Side-chain size and shape in a minibinder against a Fido domain-containing protein

A tryptophan, the only one in the target sequence, sits on a helix in the binding site of this Fido domain-containing protein, with an arginine about a turn away on either side. We follow a 66-residue helical minibinder through a ranked series of variants. All structures, and all judgments of whether a substitution strengthens, weakens or preserves binding, are computed rather than measured.

Target sequence: MTQYLTTNDLVAIAHLTMGGKALIRDAGLIDSAAHRPQATAFGQDAYPDLHVKAAALLHSVLRNHPLVDGNKRLAWVACRTFLALNGADFTPDVNEATEFVLAVAACDEDDLDKIASVLRARTA

Starting binder: SIQEKARLFLEKLKEYAADPTQELSDEAAEIYDSFTGFGFAEFLRRRRDGDLNDDNEDVRFFKRLN

Folding the sequences together gives this model.
Amino acid sequence: MTQYLTTNDLVAIAHLTMGGKALIRDAGLIDSAAHRPQATAFGQDAYPDLHVKAAALLHSVLRNHPLVDGNKRLAWVACRTFLALNGADFTPDVNEATEFVLAVAACDEDDLDKIASVLRARTA
Amino acid sequence: SIQEKARLFLEKLKEYAADPTQELSDEAAEIYDSFTGFGFAEFLRRRRDGDLNDDNEDVRFFKRLN
């Protein structure tokens, strides 16, 4: 059974990565990001694959910007924590992680399957 | 297991959020850095001590992911 991060988990991650109180631009977007991986449509899991779920979480944070600052840090830590919580150890090197997150945030990489394949390629 | 490490990370994270002045244990620091990937425990210690400046590698690194 898939384990999901809660809205409070995301807020706590945001505070940690900002080294204090993170400034939340839109609390509803944090809640939306937390629930996106478990979304259903017509009673079916919208993202049945674990790495696609992680990609959806990452994409939601990077594109919707729930924080004033620190969205990339939140996206990275949340994505890695979600995968680890479900037994998938996603551990690219730090420069690969930086470039990957920047590319998703800055370019039109909206293909969750492509994002998931990057996550899977670096998952033990 | 990586799952147990992830659960422990979230547990320590909640303790930190509830009282950010508490001492960061060596175990918590290792766990934080493994999931942040950036010597983040050192960043937190420096921030708590008021020693954040751009000559520190960990401080510069975290700014890139802002």

At the start, binder helix 1 lies across target L16, T81 and A84. Helix 2 and the following loop reach target R80 and W76, helix 3 meets target L16 and T17, and helix 4 runs past target R73, W76 and V94. Each design is compared with the parent sequence, meaning the best one so far.

Modeling suggests that, upon F62W in helix 4, the binder gains affinity for the target. The phenylalanine offers only a backbone hydrogen bond to target R73. Tryptophan keeps that bond and also lies against target R73, W76 and V77, so its broader ring probably fills space that was left open. This design becomes the parent sequence.

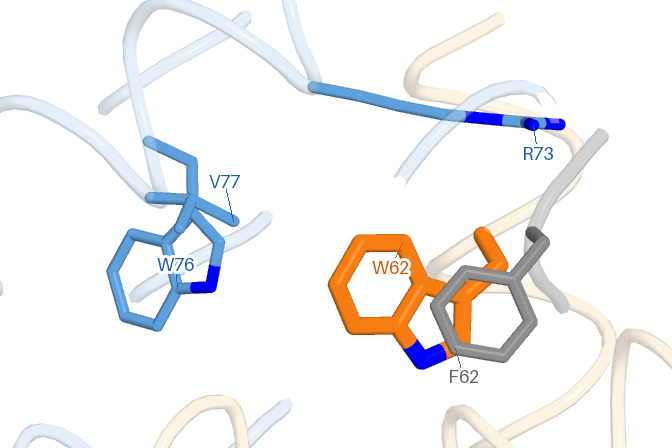
F62W is shown with the old side chain in gray, the new one in orange, and target R73, W76 and V77 in blue. Each close-up shows one of several predicted models, with close polar atoms joined by dashes; the text follows the consensus of the predictions, so the two can differ.

Following F38W, in the loop after helix 2, the binder is predicted to bind more weakly. Phenylalanine already contacts target W76, D93, V94 and A97, and tryptophan keeps these while adding P92. The contacts alone do not explain the loss, though the larger ring may fit less comfortably. F38 stays.

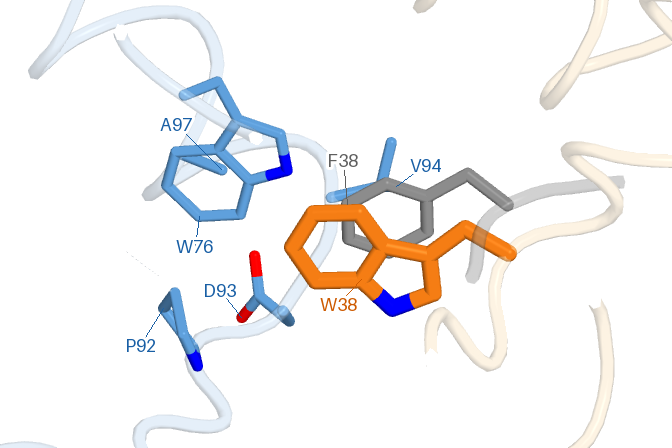
F38W is shown with target W76, P92, D93, V94 and A97.

If L65Q were made in helix 4, binding would probably be compromised. Leucine rests against target K72, R73, W76 and V101. Glutamine preserves the main-chain hydrogen bond with R73 but loses W76, suggesting that a polar amide is a poor substitute for hydrocarbon beside this ring. We keep the leucine.

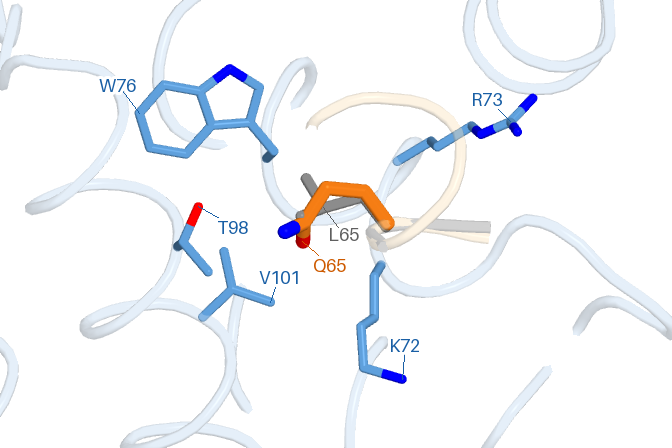
L65Q is shown with target K72, R73, W76, T98 and V101.

Modeling suggests that, upon R47K in helix 3, the binder retains its affinity. Either side chain donates a hydrogen bond to the backbone of target M18, and either places a positive charge near target R73. The favorable and unfavorable features both persist, and the parent sequence is unchanged.

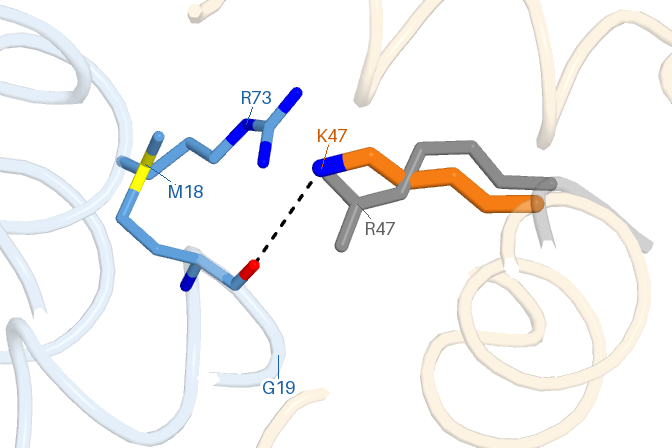
R47K is shown with target M18, G19 and R73.

Following L13W in helix 1, the binder is expected to hold the target more weakly. Leucine touches target A12, I13 and L16, whereas tryptophan misses I13. Nearby, binder Y16 loses its contact with target H15 and its hydrogen bond to the backbone of target G20. The bulky ring may keep this end of the helix from settling, and it is not carried forward.

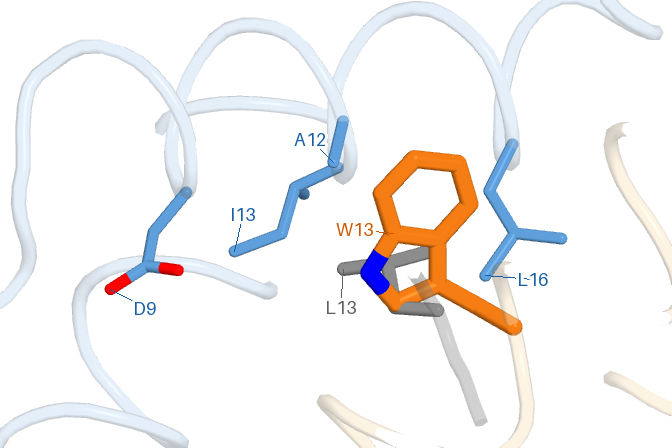
L13W is shown with target D9, A12, I13 and L16.

If D58K were made in helix 4, binding would probably be untouched. Aspartate and lysine each only graze target V94, which may be why even a charge reversal matters so little. The parent sequence keeps D58.

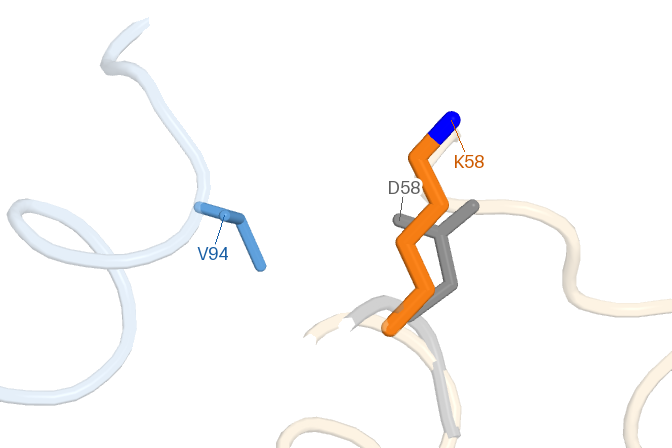
D58K is shown with target V94.

Modeling suggests that, upon N66Y at the C terminus, the binder loses affinity. In this parent sequence, asparagine hydrogen bonds to target R73. Tyrosine still leans on R73 but trades that bond for a backbone hydrogen bond to target K72. Meanwhile, binder W62 and L65 lose their backbone hydrogen bonds with R73, and binder F43 loses touch with it. The ring seems to disturb the arrangement around this arginine, so N66 stays.

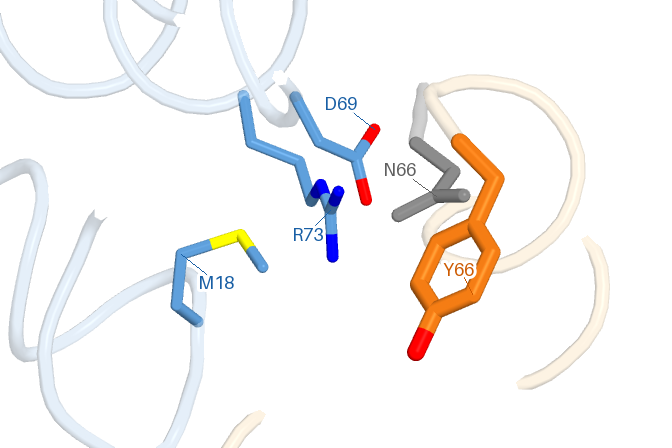
N66Y is shown with target M18, D69 and R73.

Following L13A, the binder is predicted to bind more strongly. Alanine keeps target A12 and L16 and gives up I13, but its neighbors compensate: binder L10 now reaches target I13, while binder K14 meets target A12 and forms a salt bridge with target D9. Some contacts elsewhere lapse, including that of binder F9 with target T81. Taken with L13W, this suggests that a small residue lets helix 1 seat better. L13A joins F62W in the parent sequence.

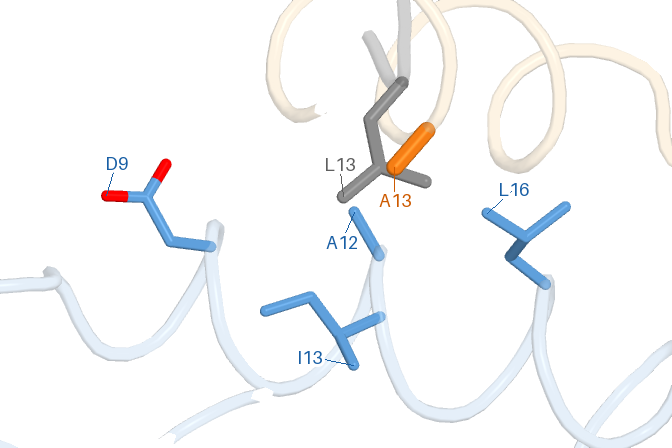
L13A is shown with target D9, A12, I13 and L16.

If F38G were made, binding would probably suffer. The phenyl ring covers target W76, D93, V94 and A97, while glycine makes no lasting contact and may also loosen the loop. Since tryptophan also fares worse, this patch appears to suit a ring of phenylalanine's size, and we retain it.

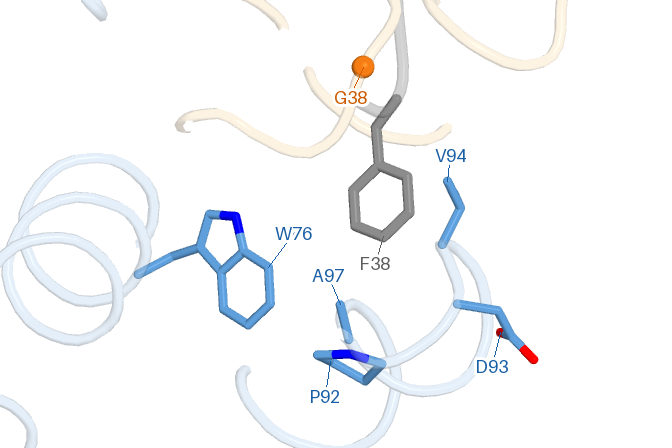
F38G is shown with target W76, P92, D93, V94 and A97.

Modeling suggests that, upon F35I in helix 2, the binder gains affinity. Phenylalanine lies against target R80, T81 and A84; isoleucine keeps only the T81 contact and the backbone hydrogen bond to R80. However, binder F9 now reaches target I13 and T81, and binder T36 gains a backbone hydrogen bond to target W76, although binder A13 parts from target L16. A more compact side chain may let its neighbors fit better. The parent sequence is now L13A/F35I/F62W.

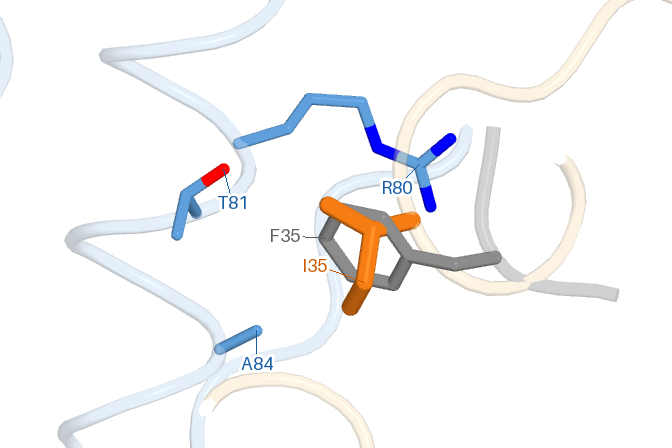
F35I is shown with target R80, T81 and A84.

Following N66L, the binder is expected to bind about as strongly as before. In the current parent sequence, asparagine hydrogen bonds to target D69, whereas leucine merely brushes target K72 and R73. A hydrogen bond at a chain end, where water can compete, may be worth little. The substitution is not adopted.

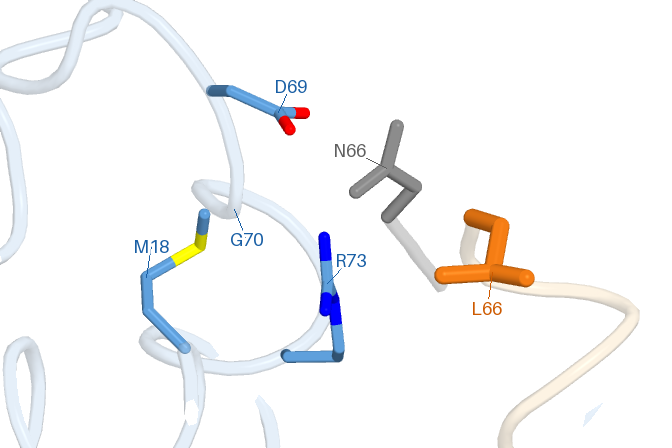
N66L is shown with target M18, D69, G70 and R73.

If F9D were made in helix 1, binding would probably be weakened. Phenylalanine occupies a largely nonpolar patch formed by target I13, L16, V77 and T81. Aspartate, short and costly to strip of water, finds no stable partner there. A new salt bridge from binder R7 to target D9 apparently cannot compensate, and F9 remains.

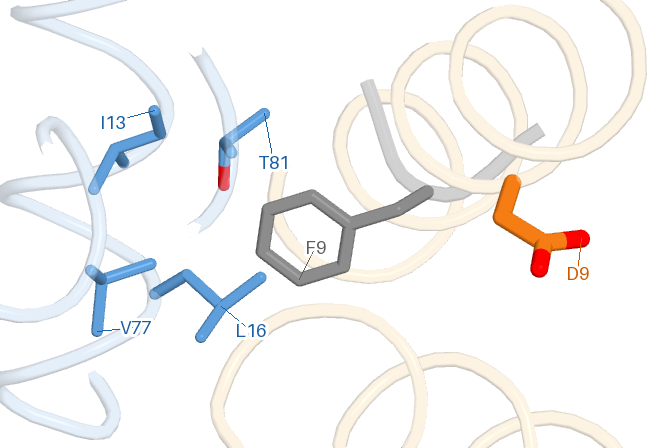
F9D is shown with target I13, L16, V77 and T81.

Modeling suggests that, upon K14H in helix 1, the binder keeps its affinity. Lysine pairs with the charge of target D9 and touches target A12. Histidine hydrogen bonds to D9, keeps A12 and adds target N8. The exchange looks roughly even, and we continue with lysine.

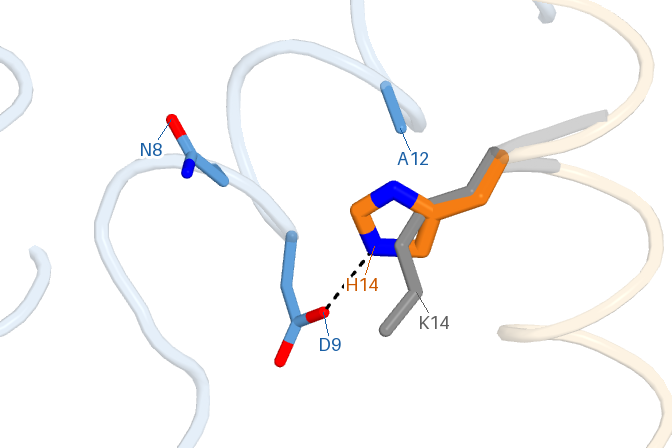
K14H is shown with target N8, D9 and A12.

Following R64K in helix 4, predicted binding is about as strong as before. Arginine rests on target T98, while lysine only skims target K72, T98 and L102. The arginine's contact therefore seems to contribute little. The parent sequence stands.

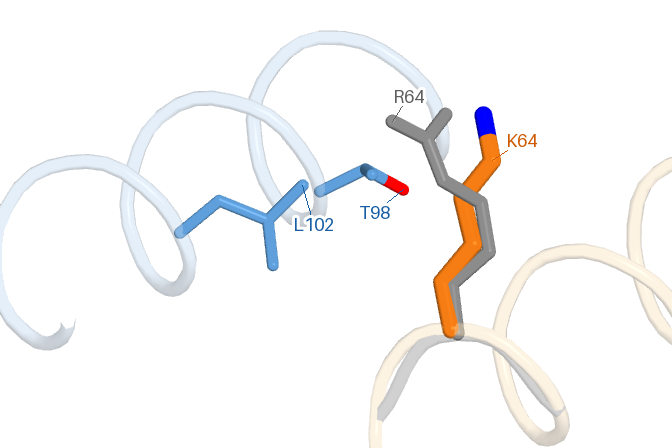
R64K is shown with target T98 and L102.

If I2R were made at the start of helix 1, binding would probably be unaffected. Isoleucine contacts target A84, G87 and D89. Arginine drops G87 and forms a salt bridge with D89, but also brings its charge close to target R80. Attraction and repulsion may cancel, and I2 is retained.

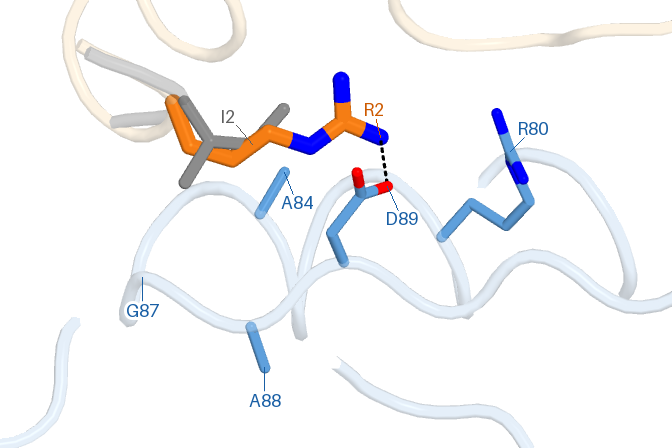
I2R is shown with target R80, A84, G87, A88 and D89.

Modeling suggests that, upon W62S, the binder loses a great deal of affinity. Tryptophan spans target R73, W76 and V77, with a backbone hydrogen bond to R73; serine manages only a glancing contact with that arginine. Binder F38 also loses target D93 and A97, so the large ring probably supports the adjoining interface as well. W62 stays.

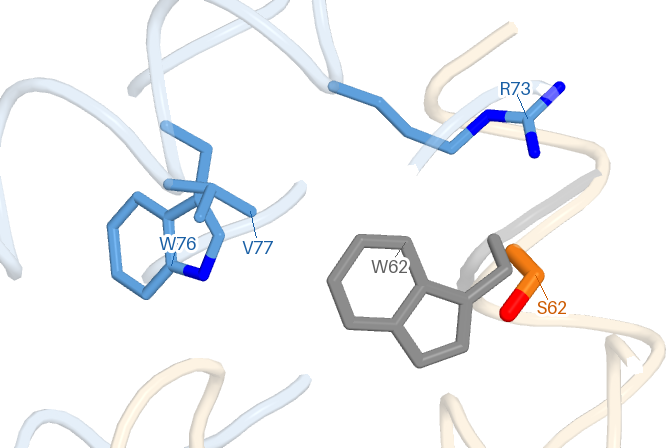
W62S is shown with target R73, W76 and V77.

Following F61M in helix 4, the binder is predicted to bind more weakly. Phenylalanine bridges target W76, V94, A97 and T98, while methionine reaches only V94, and binder L65 also loses target W76. Both side chains are hydrophobic, so the flat shape of the ring is likely what matters. We keep F61.

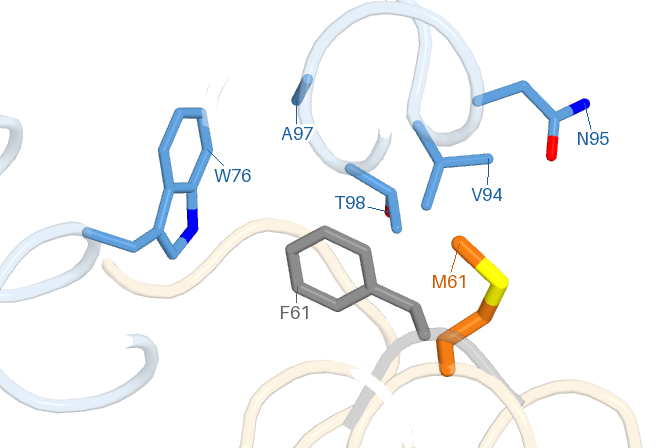
F61M is shown with target W76, V94, N95, A97 and T98.

If N66Q were made, binding would probably be much the same. The longer amide gives up the hydrogen bond to target D69 and sits loosely near target M18, D69, G70, K72 and R73. As with leucine, that bond appears dispensable, and the parent sequence does not change.

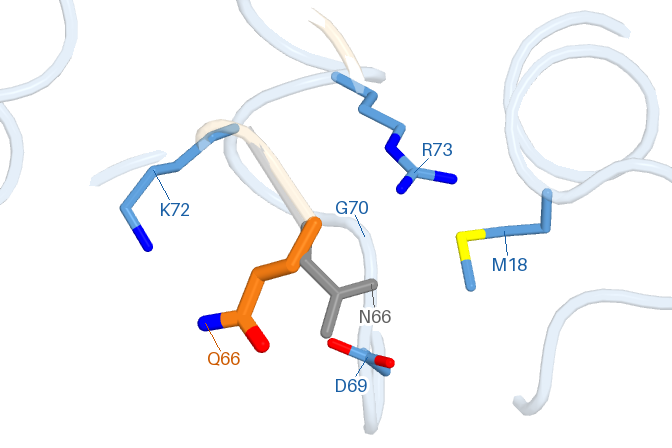
N66Q is shown with target M18, D69, G70, K72 and R73.

The best design overall is L13A/F35I/F62W. It is predicted to bind far better than the starting binder, and its interface is modeled with confidence.

Final binder: SIQEKARLFLEKAKEYAADPTQELSDEAAEIYDSITGFGFAEFLRRRRDGDLNDDNEDVRFWKRLN

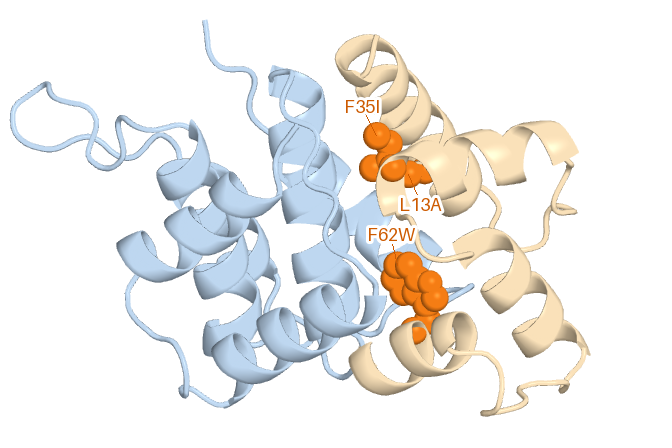
The whole final complex is shown with the target in pale blue, the binder in pale orange, and the side chains changed by L13A/F35I/F62W as orange spheres.

What does this target want from a binder? The predictions favor a closely fitted hydrophobic cluster around target W76: tryptophan at binder position 62, phenylalanine at 38 and 61, and leucine at 65. They also favor phenylalanine at position 9, against the nonpolar patch around target L16 and V77. At positions 13 and 35 they prefer less bulk, with alanine and isoleucine apparently giving neighboring residues room to engage.

Binder positions 2, 14, 47, 58 and 64 tolerate the substitutions tried, with no predicted gain, and position 66 accepts leucine or glutamine. The changes to avoid, according to the models, are shrinking the aromatic anchors, putting polar groups at 9 or 65, enlarging 13 or 38 to tryptophan, and placing a tyrosine at 66 beside target R73.